The target is a DUF7878 domain-containing protein from Actinomycetes, and the sequence used here may be just one domain of it.

Target sequence: MRIDYHGINAADLRGSTIADYLVNIEADFELSDEAGVIYSEFAFPIAELARELARWIAQGEDVATDFSFSSLSFPEPGSVTITRSGSGWTAGSMFADDRTPAPVPWAVLARGIEGFVEDVRKDVAALGIDPSFIGATRD

The site combines helices, strands and loops. Its helical residues include Ile18, Ala19, Val23, Glu48 and Arg51, its strands supply Glu26 and Glu41, and its loops contribute Asp12, Thr17, Phe95 and the stretch from Ser70 to Pro75. The binder is a 79-residue minibinder that meets this surface with two helices.

Starting binder: SESKLEELIKEMASEFAERVIERNESRLLELMKEDGIEESISEEEQAKILEELLIRVLKKSLRYFKIYKKRAEERKKKQ

In silico complex, binder last:
Amino acid sequence: MRIDYHGINAADLRGSTIADYLVNIEADFELSDEAGVIYSEFAFPIAELARELARWIAQGEDVATDFSFSSLSFPEPGSVTITRSGSGWTAGSMFADDRTPAPVPWAVLARGIEGFVEDVRKDVAALGIDPSFIGATRD
Amino acid sequence: SESKLEELIKEMASEFAERVIERNESRLLELMKEDGIEESISEEEQAKILEELLIRVLKKSLRYFKIYKKRAEERKKKQ
């Protein structure tokens, strides 16, 4: 599983609350695996995704339930999903049900998520915004 | 004619807004608590901040609802 994004911006940002950041820090987004793109979206709430994935992965494999991205920007959850499948985990989207990506081990998933979260934290800081609201995947 | 359609559209928009608000109000209150807003300002000012956040949340949800409605229509045309 890979998460790529481009053009991260806070162009619509008006306030400095955590909710303002979750709603208004956006990027063009792509979720993919080895077989290709699973789901892509324009003006996606990329900082909110990073925050929710950081919280989810920090729970650990023994505790984690299926992930379904419950965003302030979407009317329903499920734009990004991560579902236990046998001894592994499958990334997907309710908006791209024509794909059945291969499951990956938690360790592989966690490394990908950790890299993504760190990238978003750095890019948010480069926008002049304190990235602490995103949290950290360690510990 | 068009008045029946207009009434249905207004009714659906109201139900949509109510569901988005109902789903997100407690989430926004929790975020305000995390920010320390609850302890920093009056209940009246807190209510104004919550209302502004709910308006932003509603606008974003409506944007994605419209996008996915268009995409669903385009998929039907291909089939």

The structures are models, and every effect on binding comes from a calculated interface score, with no experiment behind it. Each mutant makes one substitution in the incumbent, the best binder so far, and is judged against it.

What happens when Asp35, in the binder's first helix, changes to Arg?

Prediction: The mutant underperforms in silico. Asp35 rests against the target's Thr17 and Ile18 and hydrogen-bonds to the Ile18 backbone, whereas Arg keeps only the packing on Ile18. A short carboxylate is well suited to accepting a bond from a backbone amide, a role Arg probably cannot fill. The starting design stays.

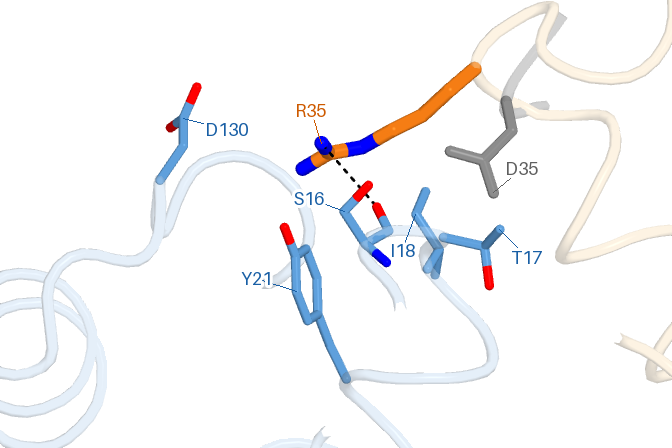
Asp35 to Arg near the target's Thr17 and Ile18, with the old side chain in gray, the new one in orange and target residues in blue. Only one of the repeated predictions is pictured each time, with dashes for its possible hydrogen bonds; the description keeps to bonds found in a majority of the models.

How does Val57 to Met, in the second helix, fare?

Prediction: It is predicted to bind worse and is dropped. Both side chains touch the target's Leu72, so the contacts offer no clear cause. The longer, more flexible Met may fit less neatly than the compact Val.

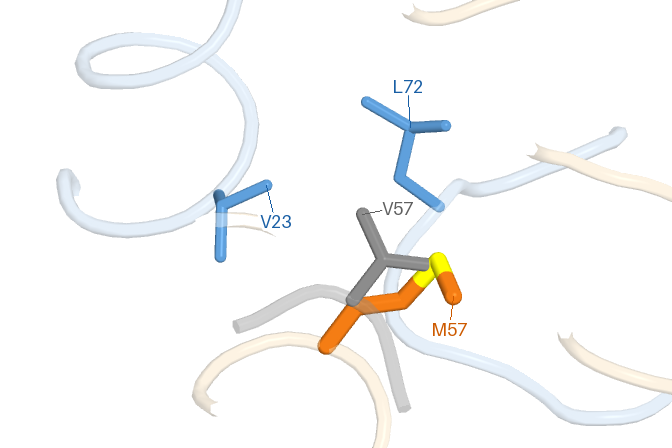
Val57 to Met beside the target's Val23 and Leu72.

One turn along that helix, what does Ser61 to Arg do?

Prediction: This mutant is inferior by the score. Ser61 makes a backbone-to-backbone hydrogen bond with the target's Ser73 and lies against Pro75. Arg replaces these with bonds to the backbone of Leu72 and Phe74 and packing on Ser73 and Phe74. Despite the new contacts, it may be too long to sit comfortably against this loop.

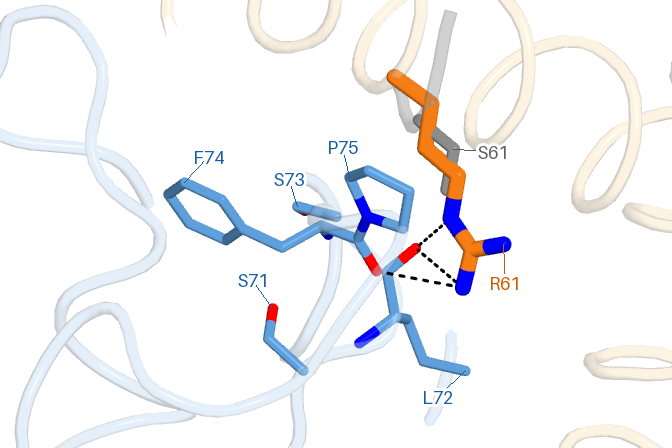
Ser61 to Arg along the target loop from Ser71 to Pro75.

What about Tyr64 to Gln, another turn along?

Prediction: The mutant outperforms the starting design in silico. Tyr64 lies against the target's Glu41, Ser73 and Phe74 and hydrogen-bonds to the backbone of Phe42 and Ala43, while Gln retains only the Phe74 contact. Those losses do not explain the gain, though a slimmer side chain might let the helix settle more easily. This mutant becomes the incumbent, and all later ones carry Gln64.

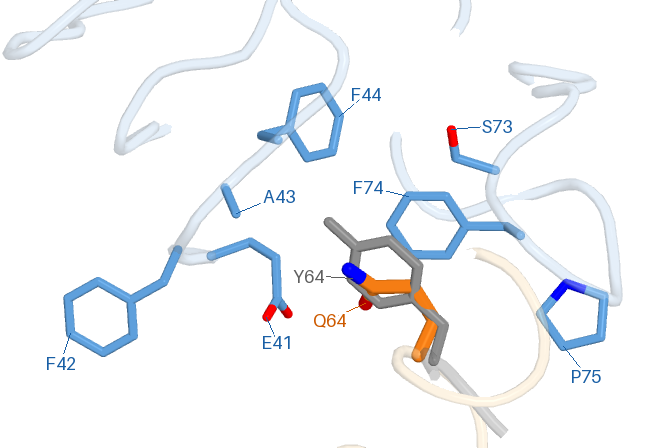
Tyr64 to Gln among the target's Glu41, Phe42, Ala43, Ser73 and Phe74.

Back in the first helix, what is the effect of Glu34 to Asp?

Prediction: The score is essentially unchanged, so Glu34 stays. Glu packs against the target's Ile18 and forms salt bridges with Arg51 and Arg55. Asp has the same charge but a shorter reach and only grazes Arg51, which suggests that those bridges contribute little overall.

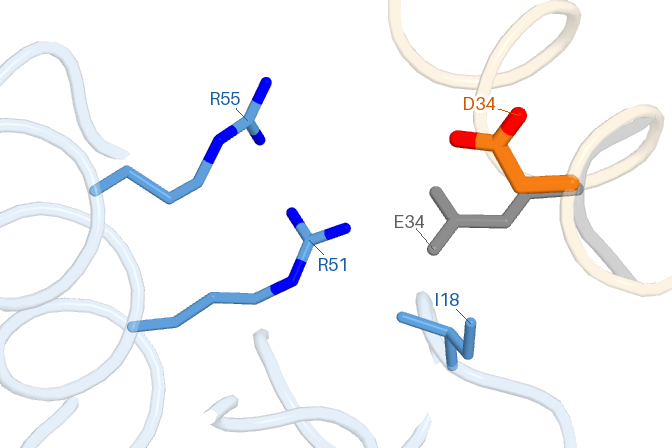
Glu34 to Asp facing the target's Ile18, Arg51 and Arg55.

How does the binder respond to Lys60 to Tyr, in the second helix?

Prediction: It is predicted to bind far worse. In the incumbent, Lys60 pairs with the target's Asp12 and Glu26 and lies along Val23 and Ser73. The mutant cannot be placed on the target with confidence, so the contacts of Tyr are unknown. Losing a positive charge between acidic residues is a plausible cause, perhaps compounded by the bulky ring.

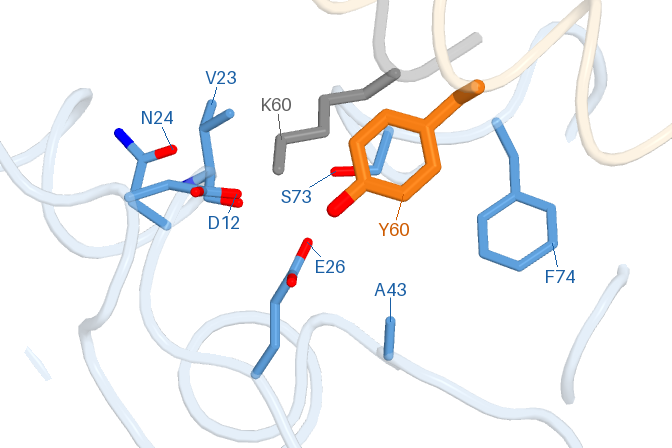
Lys60 to Tyr, overlaid on the earlier design's pose, near the target's Asp12, Val23, Glu26 and Ser73.

What follows from Arg27 to Lys, in the first helix?

Prediction: The two perform about equally in silico, and Arg27 is kept. Like Arg, Lys packs on the target's Leu72 and bonds to the Ser70 backbone. It gives up a further hydrogen bond to Ser70 and gains a salt bridge with Glu48. Either long, basic side chain seems able to do the job.

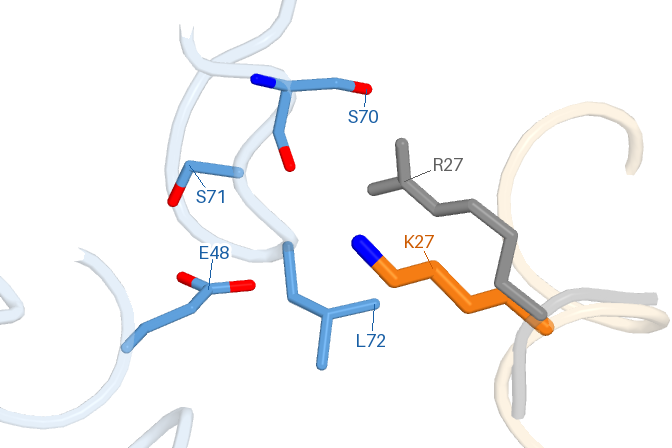
Arg27 to Lys by the target's Glu48, Ser70 and Leu72.

Returning to position 35, how does Asp35 to Val compare?

Prediction: The mutant is far inferior by the score. Val touches the target's Ile18 but loses both the bond to its backbone and the contact with Thr17. Arg forfeited the same interactions. Since these replacements differ so much in size and charge, the shared loss points to a specific polar role for Asp35.

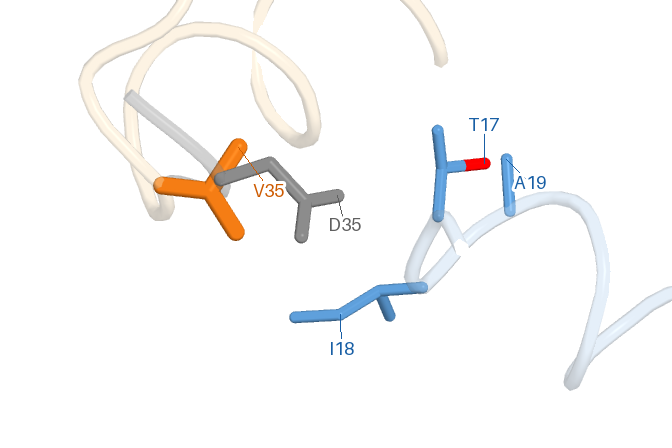
Asp35 to Val next to the target's Thr17, Ile18 and Ala19.

In the second helix, what does Val57 to Leu bring?

Prediction: It underperforms by a wide margin in silico. Leu keeps the contact with the target's Leu72 and adds Val23, but the binder's Lys60 loses its bridge to Asp12, and its Ser61 loses the backbone bond to Ser73. Taken with the Met result, this suggests a tight space where a larger side chain makes a poorer fit.

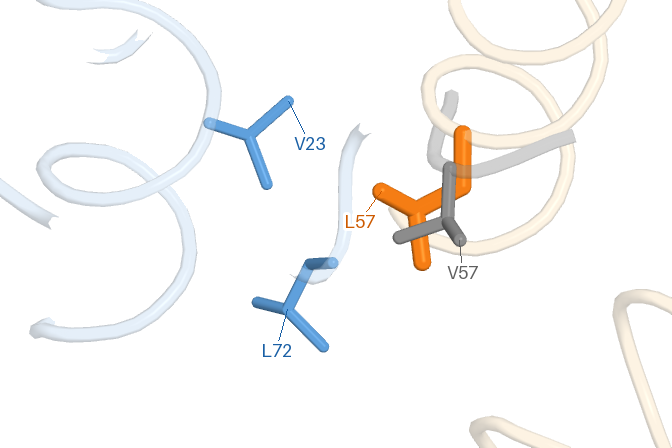
Val57 to Leu beside the target's Val23 and Leu72.

Farther down that helix, what does Ile67 to Leu change?

Prediction: Binding is expected to stay about the same. Either isomer merely brushes the target's Glu41, so moving the branch point has little to act on. Ile67 remains.

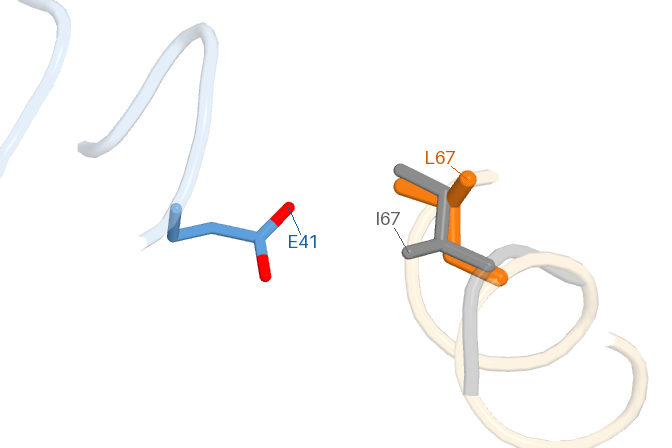
Ile67 to Leu near the target's Glu41.

What is the result of Lys60 to Thr?

Prediction: Thr is predicted to bind worse. It still touches the target's Ser73, but the salt bridges to Asp12 and Glu26 and the packing on Val23 are gone. With both a small and a large neutral replacement faring poorly, the charge and reach of Lys probably matter here.

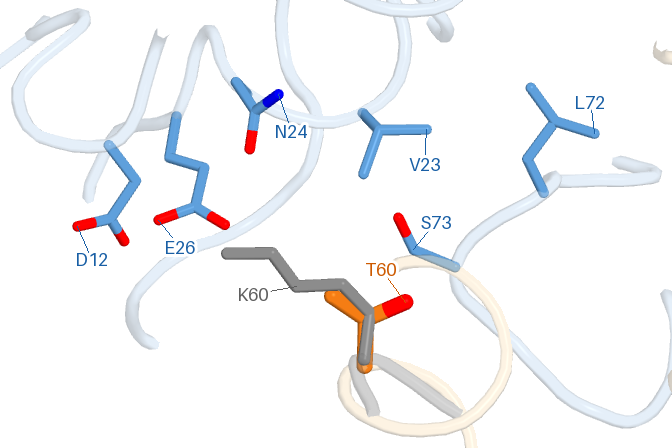
Lys60 to Thr among the target's Asp12, Val23, Glu26 and Ser73.

How does Ile67 to His turn out?

Prediction: It ties, roughly, with the incumbent by the score and is not adopted. His makes a hydrogen bond to the target's Glu41, which Ile scarcely reaches. Meanwhile the binder's Arg23 loses its bonds to Ser70 and the Phe74 backbone, so gains and losses may cancel.

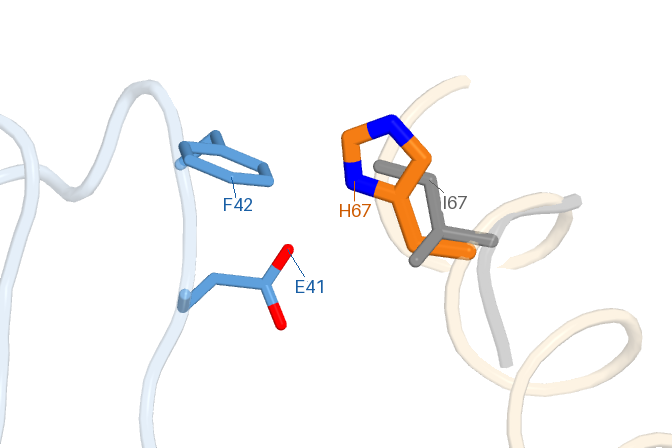
Ile67 to His near the target's Glu41 and Phe42.

What happens with Glu34 to Leu, in the first helix?

Prediction: There is no appreciable change in silico. Leu cannot form the salt bridges to the target's Arg51 and Arg55, and it makes only glancing contact with Ile18 and Arg51. As with Asp, the bridges look dispensable, perhaps because water competes for these charges.

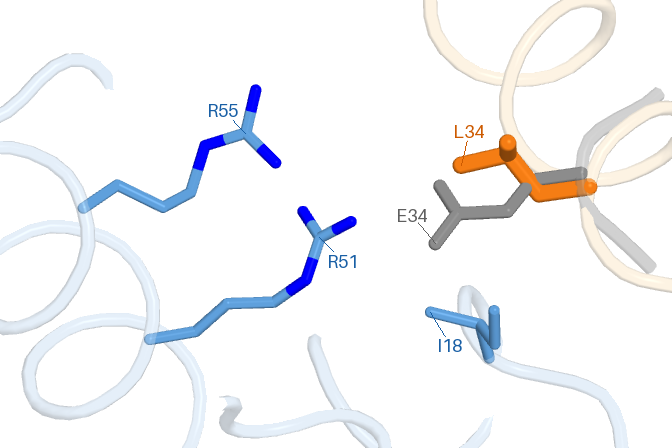
Glu34 to Leu facing the target's Ile18, Arg51 and Arg55.

In the binder's loop between the helices, what does Ile37 to Met do?

Prediction: The mutant is predicted to bind about as well as the incumbent, which stays. Met settles against the target's Thr17, where Ile makes only slight contact in the incumbent. A little extra packing here apparently adds little.

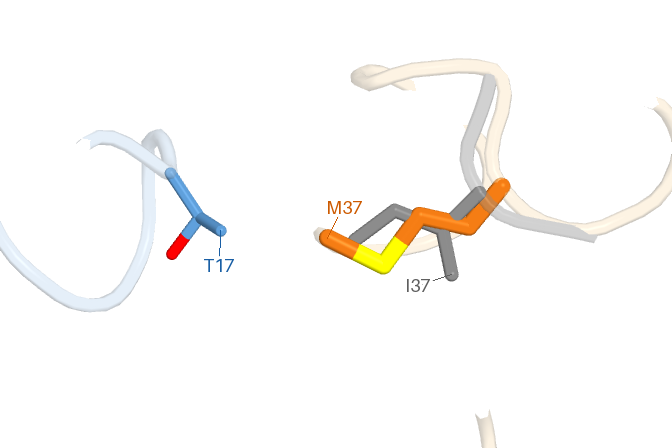
Ile37 to Met beside the target's Thr17.

Late in the second helix, how does Arg71 to Met fare?

Prediction: It is inferior by the score. Arg71 forms a salt bridge with the target's Glu41, while the uncharged Met lies against Glu76 instead. The binder's Tyr68 also leaves Phe95, and its Ser61 loses hold of Ser73 and Pro75. The charge pair may help keep this part of the helix in position.

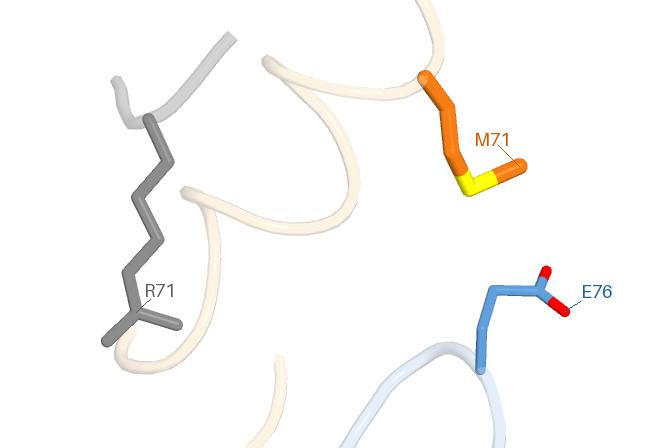
Arg71 to Met near the target's Glu76, with the old binder overlaid on the new pose.

What comes of Ser61 to Tyr?

Prediction: The mutant is predicted to bind much worse. Tyr spreads over the target's Ser73, Phe74 and Pro75, but the backbone bond to Ser73 disappears. The binder's Phe16 also loses contact with Pro75, and its Arg23 no longer bonds to Ser70 or Phe74. As with Arg at this position, excess bulk is a likely cause.

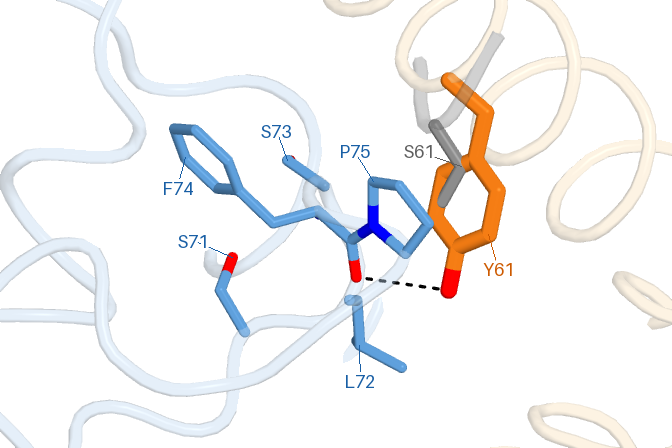
Ser61 to Tyr along the target loop from Ser71 to Pro75.

And what of Ser61 to Val?

Prediction: Val is on a par with Ser in silico, so the incumbent stands. It touches the same target residues as Tyr, namely Ser73, Phe74 and Pro75, and likewise lacks the backbone bond to Ser73. That bond therefore seems optional, and side-chain size better accounts for the difference between Val and Tyr.

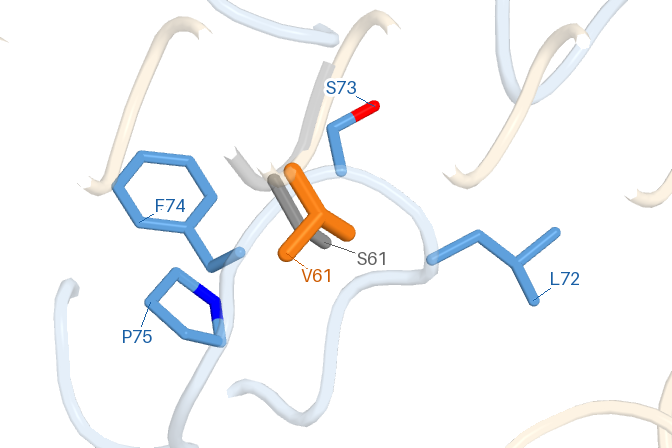
Ser61 to Val against the target's Leu72, Ser73, Phe74 and Pro75.

What is the effect of Ile67 to Tyr?

Prediction: The score hardly moves, and Ile67 is retained. The ring reaches the target's Glu41 and Phe42, making fuller contact than Ile does. With Leu, His and Tyr all making little difference, this position appears to be a tolerant edge of the interface.

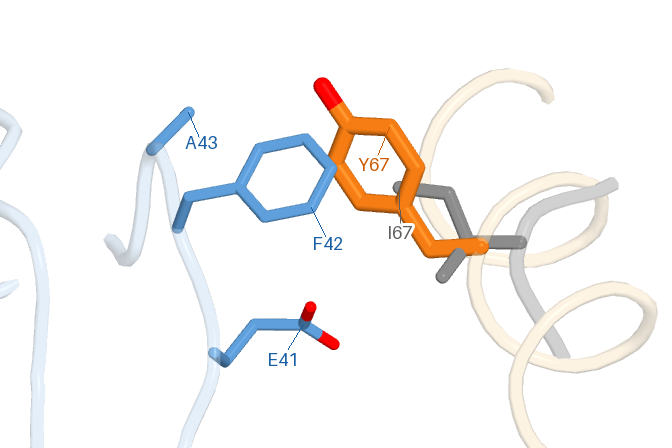
Ile67 to Tyr near the target's Glu41, Phe42 and Ala43.

How does Ser61 to Asn compare?

Prediction: The mutant is superior by the score and becomes the incumbent. In place of Ser's contacts with the target's Ser73 and Pro75, Asn hydrogen-bonds to the Leu72 backbone and packs on Phe74. Arg reached that backbone too, so the bond alone is not the explanation. Asn probably succeeds by supplying it from a side chain short enough to fit.

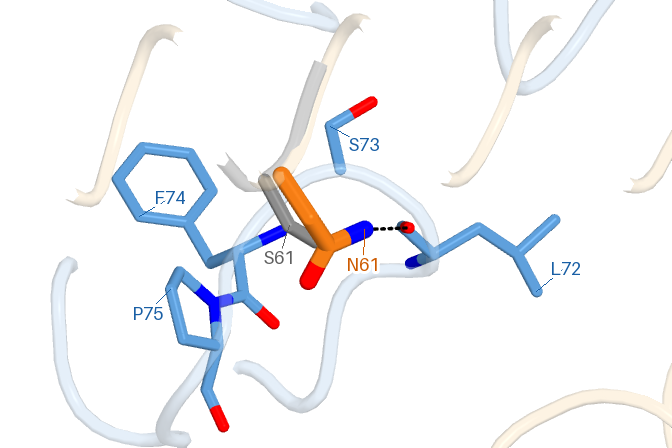
Ser61 to Asn against the target's Leu72, Ser73, Phe74 and Pro75.

The best design overall carries Tyr64 to Gln and Ser61 to Asn. It is predicted to bind far better than the starting design, and its interface is modelled with confidence.

Final binder: SESKLEELIKEMASEFAERVIERNESRLLELMKEDGIEESISEEEQAKILEELLIRVLKKNLRQFKIYKKRAEERKKKQ

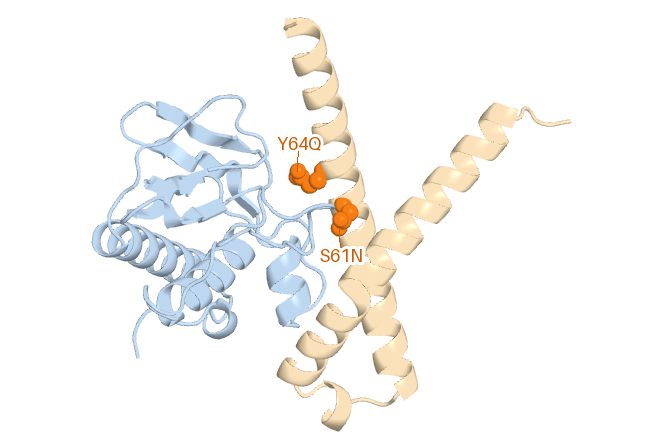
The final complex, with the target in pale blue, the binder in pale orange and the side chains that differ from the start as orange spheres.

What, then, does this target want from a binder? The predictions favor modestly sized side chains facing its Leu72 to Pro75 loop: Val at binder position 57, Asn at 61 and Gln at 64. They also favor Asp35 against the backbone of the target's Ile18, Lys60 between its Asp12 and Glu26, and Arg71 opposite its Glu41. In the final model, the binder's Leu28 covers the target's Leu72, and its Leu31 and Leu53 meet Ala19, although none of these leucines was varied.

Binder position 27 accepts either Arg or Lys, and positions 34, 37 and 67 are indifferent to the substitutions tried. The predictions argue against enlarging Val57, placing a long or aromatic side chain at 61, restoring Tyr at 64, or giving up the charged residues at 35, 60 and 71. On this surface they favor a side chain that fits its space and complements its neighbors over one that simply touches more of the target.